How does a small protein grip a surface that mixes greasy and charged groups? Our site on tRNA pseudouridine synthase A sets aliphatic side chains and tyrosine rings beside a histidine, a lysine and an aspartate. Covering nonpolar surface releases water, which is favorable, but burying a polar group is costly unless it finds a new partner.

The target sequence is: MCNIMLVVAYDGTEYCGWQIQKNATTIEQKIIEACQKLFSREIKLVGASRTDTGVHALGQIVLLKVDTTIPIHKIPYAINAYLPDDIVVRDAKIVTNNFHPRYNAKNKTYEYKIYNCNFPLPQYNRYAYFYHKTLDVDKMNEAAKGFIGKHDFKAFCSTGSSAKTTIREIYSCDVDIEDEMITIAINGNGFLYNMVRIIVGTLIEVGRGKMQPEDISDIIESLDRKRAGVTAPAKGLTLVKINYN

Our starting minibinder, 94 residues long, is: SDKMTYEEAKEEIRENLEELLKELGIKAEPDEPEKIIKAAKEDPEKREEFAMAIAKLSQLNMPKDIKPQLVEIVLYLDAGEFDKAAELLKEVLK

Here is the predicted structure of the unmutated complex.
């Protein structure tokens, strides 16, 4: 029995999120099906992060437990043969039996892309949120610093969460722009339901002048979801990487 | 997305095999799978290089049923099932 850590990238557009569920096509389901075809047995997977409907990934981590003689460096090629084009295993390595993709994660990095221009571009439609009004990126970046630290992020959590606590820690939150593409990069120890997308929605309110950077600490302290911005569209969000060291 | 046609895929595979066989010093044509696999059977280093080249080809925008066939050739080579590898390589190029 080998414990194999997979690094998986996907375009989430056509999927109902990560988590396998009844009457919906999900990323986890496709990976399980590919592995069952390859290994000719029932396969169970453990993902590091449950990404929502339409959310993308460059570096989702998946634990696979299987007996195999396939050399580890050939595992991605073998699994990919049975995957659709919008899901790709990019790497595999053997890990110890103590490895857990969620519990052992030290931090996770998400990026959110906003295309801030008068006109959309079809090339960005699947991976960026088009926003036609001018956004003040300097104020957005100033506001982003207000999220850094250990806080109760209840104001940035959607209803229906099964989380035991709403306390999380954000290690960095940066807003930058290049060629009309705004990138919001956020690194933290873990994120609540829709948390990153609500943070982005709140930063957009700052960027359009409806909130000030100083308002962020007050919203966090309020514990009131209604004080935060609307949940930004899923298509702008990508899970970039998960760090274990 | 627009995948290669089967004829485009076969031509891509033939072109890559022709170049690879030359690089490995294997005196065979792409349409001679038994000769190719015999050379791979007799030289483990050439076998690994051949298998990896086929695995990399499987990552191209190939027709849906060609991708698993390419990977199966690789797995047959790794398992020492050389007759099966040769048969499947022949079928892919047919």
């Amino acid at each position: 029995m080998c414990n194999i850590m997979l690094v998986v990238a996907y375009d989430g557009t056509e999927y109902c999120g990560w988590q396998i569920q009844k009457n919906a096509t999900t990323i986890e389901q496709k990976i399980i099906e590919a592995c069952q075809k390859l290994f000719s047995r029932e396969i169970k997977l453990v993902g590091a992060s449950r990404t929502d409907t339409g959310v993308h990934a460059l570096g989702q981590i998946v634990l696979l437990k299987v007996d195999t003689t396939i050399p580890i460096h050939k595992i991605p090629y073998a699994i990919n043969a049975y995957l659709p084009d919008d899901i790709v295993v990019r790497d595999a390595k053997i890990v110890t039996n103590n490895f857990h993709p969620r519990y052992n994660a030290k931090n996770k990095t998400y990026e959110y892309k906003i295309y801030n221009c008068n006109f959309p571009l079809p090339q960005y439609n699947r991976y960026a949120y088009f926003y036609h009004k001018t956004l003040d990126v300097d104020k957005m970046n100033e506001a982003a610093k207000g999220f850094i630290g250990k806080h109760d992020f209840k104001a940035f959590c959607s209803t229906g969460s099964s989380a035991k606590t709403t306390i999380r820690e954000i290690y960095s939150c940066d807003v930058d722009i290049e060629d009309e593409m705004i990138t919001i990069a956020i690194n933290g120890n873990g994120f609540l339901y829709n948390m990153v997308r609500i943070i982005v929605g709140t930063l957009i309110e700052v960027g359009r002048g409806k909130m000030q950077p100083e308002d962020i600490s007050d919203i966090i302290e309020s514990l009131d979801r209604k004080r935060a911005g609307v949940t930004a569209p899923a298509k702008g969000l990508t899970l970039v990487k998960i760090n274990y060291n | 997305s627009d995948k290669m046609t089967y004829e485009e895929a076969k031509e891509e595979i033939r072109e890559n095999l022709e170049e690879l066989l030359k690089e490995l010093g294997i005196k065979a044509e792409p349409d001679e799978p038994e000769k190719i696999i015999k050379a791979a059977k007799e030289d483990p280093e050439k076998r690994e290089e051949f298998a990896m080249a086929i695995a990399k080809l499987s990552q191209l925008n190939m027709p849906k049923d060609i991708k698993p066939q390419l990977v199966e050739i690789v797995l047959y080579l790794d398992a020492g099932e050389f007759d099966k590898a040769a048969e499947l390589l022949k079928e892919v190029l047919k």

All the structures and binding effects here are computed predictions, not measurements. Each candidate is built from, and compared with, the parent sequence, meaning the best design so far. Changes are always in the binder.

Would E48W/Q59T outcompete the parent sequence for the target? No, it is predicted to lose. On binder helix 3, an acid becomes a bulky aromatic and a glutamine becomes a shorter, branched threonine. Neither design can be placed reliably on the target, so contacts cannot tell us why.

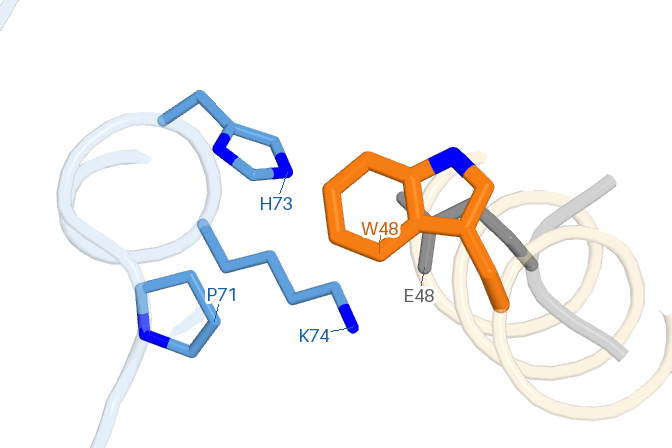
E48W is shown with the old side chain in gray, the new one in orange, and target residues P71, H73 and K74 in blue. Each close-up shows one of several predicted models, with close polar atoms joined by dashes; the discussion ignores those that don't recur across predictions.

We need a binder at least as good as the parent sequence, so does K3E/M52I clear that bar? No, the prediction falls short. A loop charge is reversed, and a flexible methionine on helix 3 becomes a stiffer isoleucine. The binding geometry remains uncertain, and we cannot divide the blame.

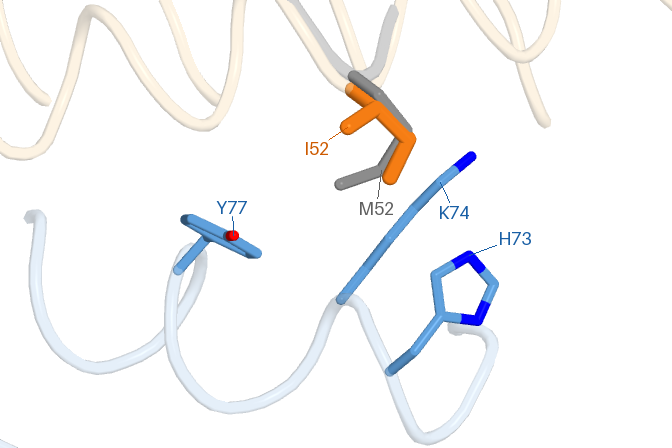
M52I is shown with target residues H73, K74 and Y77.

What does M52L alone do to binding strength? Predicted strength decreases. Leucine is hydrophobic and comfortable in a helix, so perhaps methionine's reach or flexibility matters here, though we have no dependable contacts to check that against.

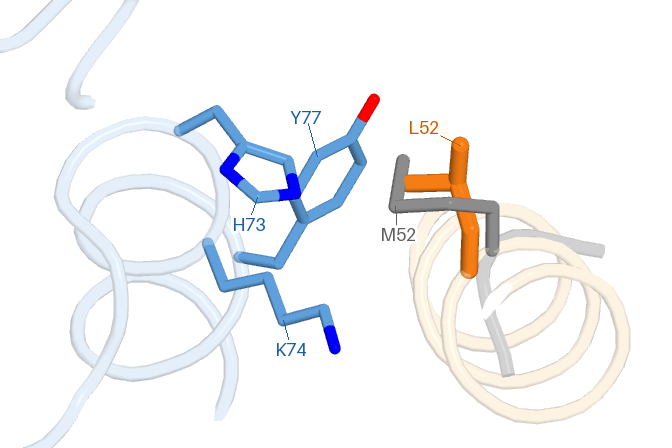
M52L appears with target residues H73, K74 and Y77.

How would you describe the impact of Q59W/V71W on binding? Negative, by the prediction. Helices 3 and 4 each receive a large indole ring. The rings may be hard to accommodate, but without a settled complex that is a guess.

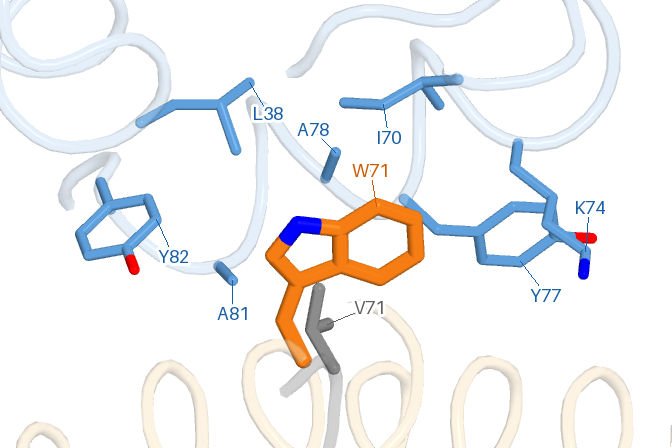
V71W is shown with target residues including L38, I70, Y77, A78, A81 and Y82.

Could K3Y/A53V/A55G beat the parent sequence? No, we expect it to lose. The loop lysine becomes aromatic, while two alanines on helix 3 become valine and glycine. Both favor helices less than alanine does, a possible cost, although the interface is still unresolved.

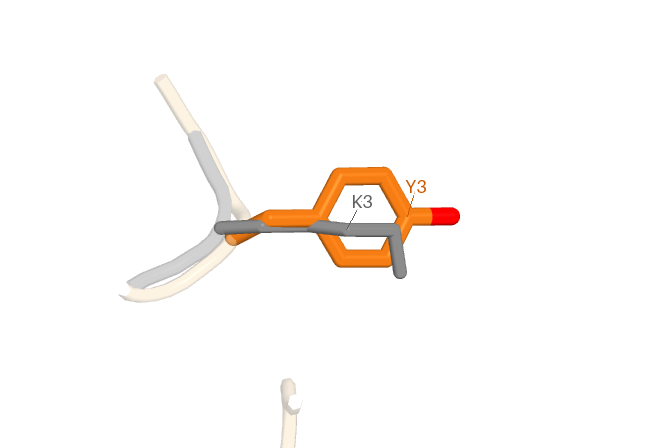
K3Y is shown with the old binder laid onto the new pose, and no target residue close enough to draw.

Is A55W at least a match for the parent sequence? No, its computed binding is weaker. A methyl group on helix 3 grows into the largest side chain available. With no trustworthy placement, we cannot say whether size is the trouble.

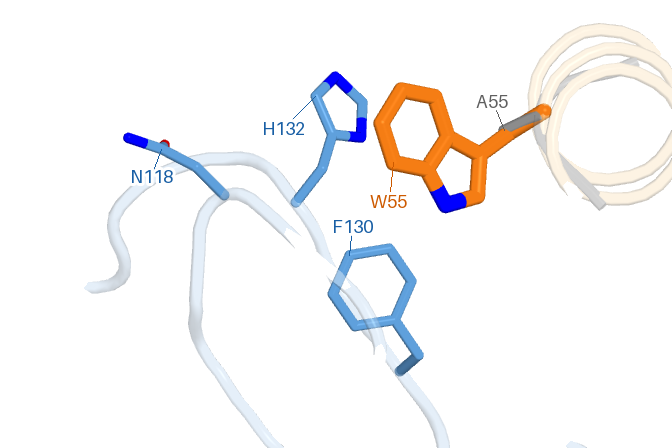
A55W is shown with target residues N118, F130 and H132, the old binder laid onto the new pose.

What happens to binding strength with A55H/K67A? It is predicted to fall. This candidate adds a polar ring to helix 3 and removes a positive charge from helix 4. Again, there are no reliable contacts to explain the result.

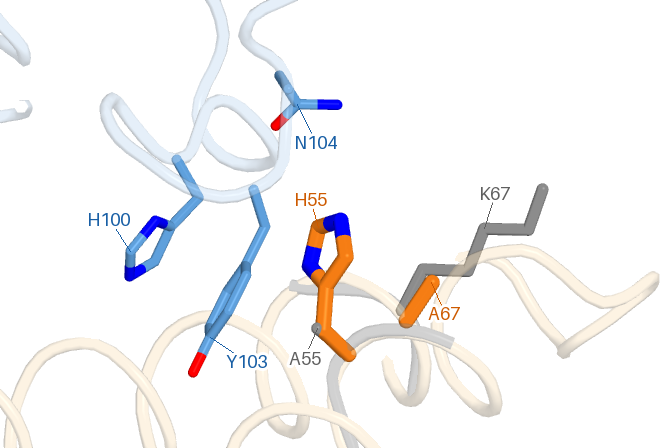
A55H/K67A is shown with target residues H100, Y103 and N104, the old binder overlaid on the new pose.

How would you judge the effect of S1G? Most likely negligible, according to the prediction. The binder's first residue, in a loop, loses its small side chain, and chain ends often tolerate that. The docking stays uncertain, and we keep the parent sequence.

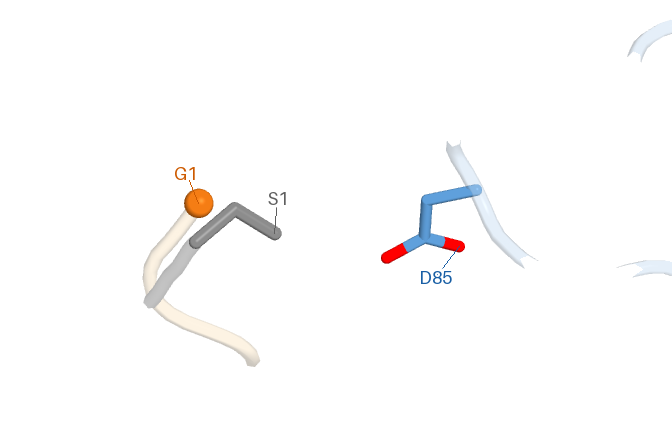
S1G is shown with target residue D85.

Would K3Y/E29S/M52D win the target from the parent sequence? No, it is modelled as the weaker binder. Two loop residues lose their charges, and the methionine on helix 3 becomes a short acid. No clear binding arrangement emerges to separate their effects.

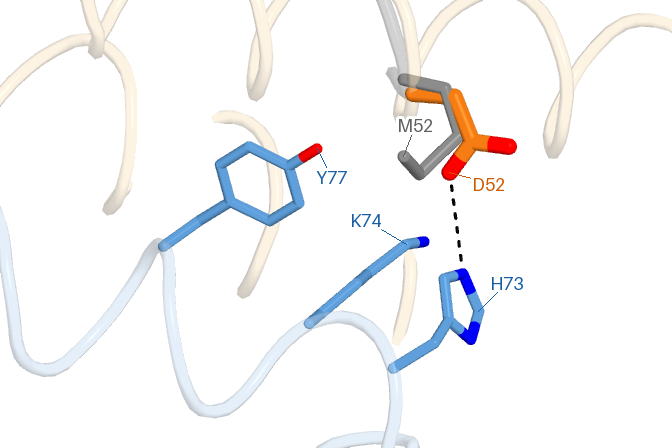
M52D is shown with target residues H73, K74 and Y77.

Does E48Q/V71I meet the standard of the parent sequence? No, it is predicted to fall below it. One change neutralizes an acid on helix 3, and the other adds a carbon on helix 4. Both look conservative, and the complex is too uncertain to explain the loss.

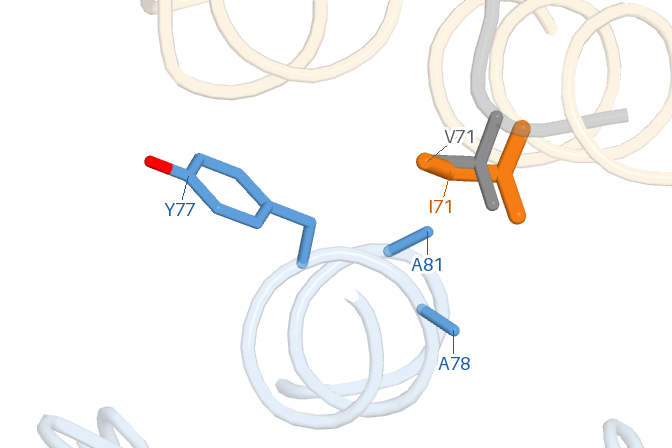
V71I is shown with target residues Y77, A78 and A81.

What is the impact of P68I on binding strength? Predicted strength increases greatly. The binder now has a well-defined position, with I68 on helix 4 resting against target A81 and Y82. Proline lacks the backbone NH that a helix uses for hydrogen bonding, so isoleucine plausibly steadies the helix while also covering the target's methyl group and aromatic ring. This candidate becomes the parent sequence.

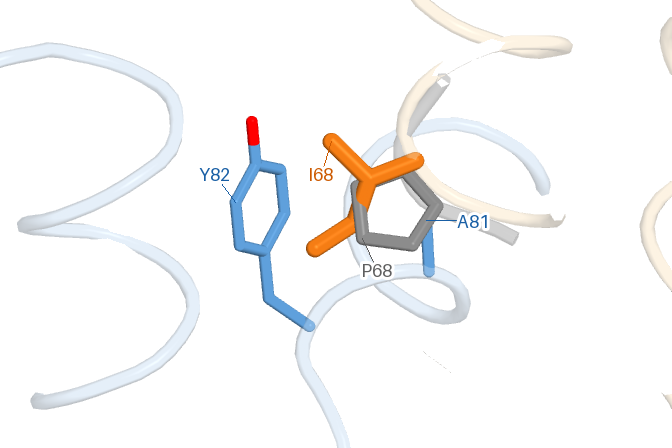
P68I is shown with target residues A81 and Y82.

How would you describe the effect of A51S/K64Q? Positive, the prediction says. On helix 3, A51 only grazes target K74, whereas S51 hydrogen bonds to it. On helix 4, K64 hydrogen bonds to the backbone of target L83, whereas Q64 just brushes target A81, Y82 and L83. With a bond gained here and lost there, the contacts do not reveal which change helps. We carry both forward.

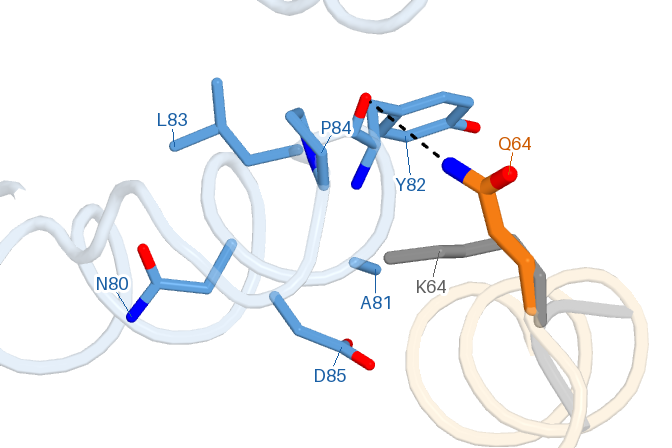
K64Q is shown with the target stretch from N80 to D85.

Would M52D/I68L outcompete this parent sequence? No, it is predicted to lose by a wide margin. Binder M52 lies against target K74 and Y77; D52 instead makes a hydrogen bond to target H73 and a salt bridge with K74. Binder L68 still covers target A81 and Y82. The new polar bonds may not repay the lost packing and the cost of stripping water from aspartate, but leucine's different shape could also contribute.

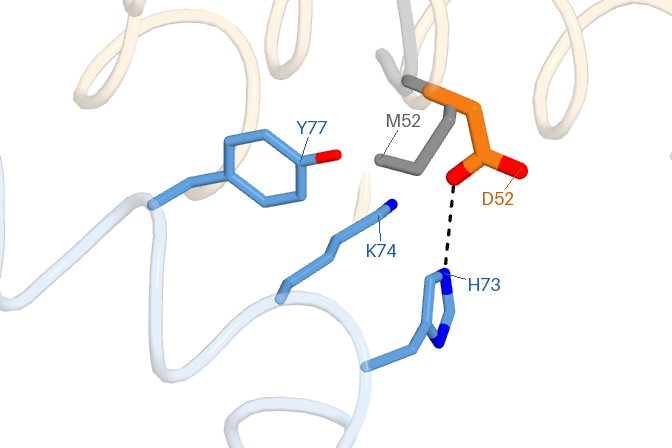
M52D appears alongside target residues H73, K74 and Y77.

Does D78N clear the bar set by the parent sequence? No, its predicted binding falls far short. On helix 4, D78 both presses against target K74 and forms a salt bridge with it. N78 gives up those contacts and sits against target P71. Since the side chains are almost the same size and nothing else is changed, we can reasonably infer that the negative charge matters.

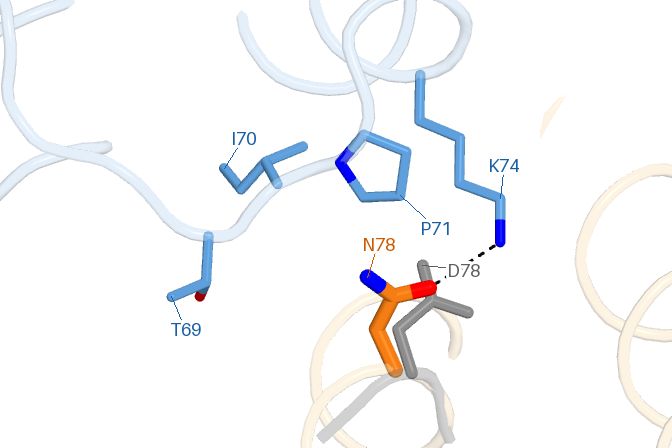
D78N is shown with target residues T69, I70, P71 and K74.

How does binding strength respond to S51E/I68T? It drops sharply in the prediction, and the binder no longer has a dependable position. In the parent sequence, S51 hydrogen bonds to target K74 and I68 covers target A81 and Y82. Threonine keeps isoleucine's branching but offers less nonpolar surface, while glutamate may be too large for serine's place. Either could be responsible.

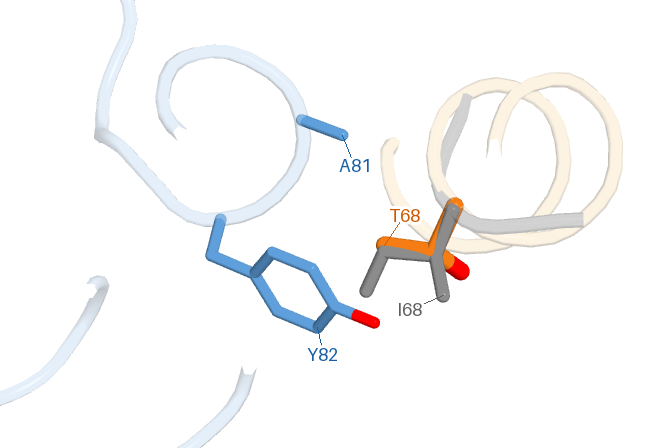
I68T is shown with target residues A81 and Y82.

What effect would you expect from A55L/E72M/E87K? A positive one, as computed. On helix 3, A55 contacts target Y77, and the longer L55 reaches target K74 too, although binder S51 loses its hydrogen bond to that lysine. Position 72 on helix 4 only skims target Y82 before and after, and position 87 on helix 5 makes no lasting contact either way. Leucine's added packing is a plausible explanation, but no candidate isolates it. All three changes enter the parent sequence.

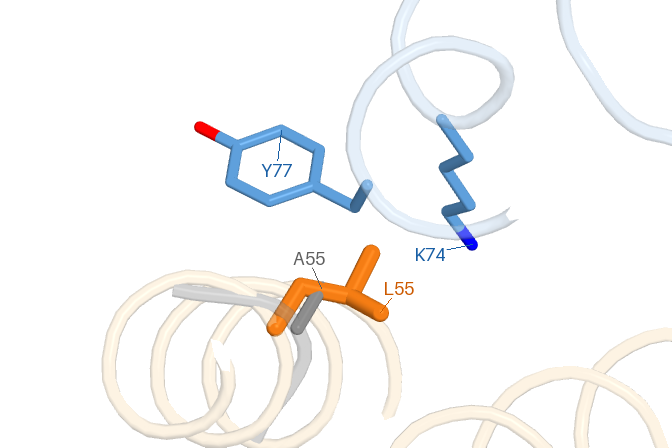
A55L is shown with target residues K74 and Y77.

Would E48R/I68Q beat the parent sequence to the target? No, it is expected to lose heavily. Binder E48 hydrogen bonds to target H73 and forms a salt bridge with K74; R48, carrying the same charge as that lysine, holds no stable contact. Binder Q68 stays against target A81 and Y82 and adds a hydrogen bond to the A81 backbone. Elsewhere, binder M52 comes away from target K74, and binder Q64 trades a bond to the backbone of target Y82 for one to L83. The charge reversal is a likely culprit, though a polar residue at 68 may cost something too.

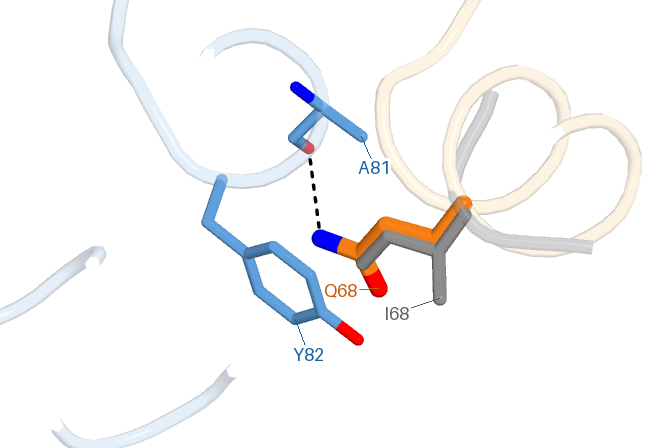
I68Q is shown with target residues A81 and Y82.

The best design overall therefore carries A51S/A55L/K64Q/P68I/E72M/E87K. It is predicted to bind far better than the start, through a confidently modelled interface.

Its sequence is: SDKMTYEEAKEEIRENLEELLKELGIKAEPDEPEKIIKAAKEDPEKREEFSMAILKLSQLNMPQDIKIQLVMIVLYLDAGEFDKAAKLLKEVLK

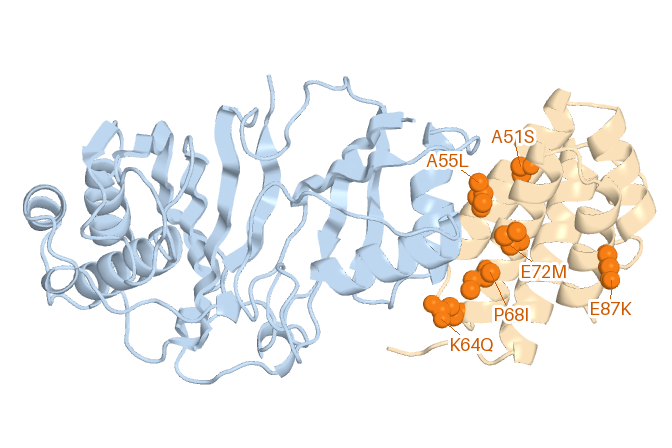
The final complex is shown with the target in pale blue, the binder in pale orange, and side chains that differ from the start as orange spheres.

So what does this target want from a binder? The predictions favor a nonpolar face built from helices 3 and 4. The clearest evidence is for isoleucine at binder position 68, against target A81 and Y82. Along the same helix, V71 meets target A78 and A81, V74 meets target K74, and L75 meets target I70. From helix 3, flexible M52 and medium-sized L55 cover target K74 and Y77, with binder K56 and Q59 also leaning on that tyrosine.

Around this face, the predictions favor matched polar partners, especially acids at binder positions 48 and 78 to pair with target K74, with E48 also bonding to target H73. Binder Q59 hydrogen bonds to target N80, binder Q64 bonds to the backbone of target A81 and Y82, and binder K67 forms a salt bridge with target D85, though none of these three is tested alone.

The predictions argue against proline at 68, against removing the charge at 78 and, in the starting background, against leucine at 52 or tryptophan at 55. More tentatively, because the changes come in combinations, they disfavor a positive charge at 48, aspartate at 52 and polar side chains at 68. They favor keeping the nonpolar packing and the charge pairs together, since a new hydrogen bond need not make up for losing either.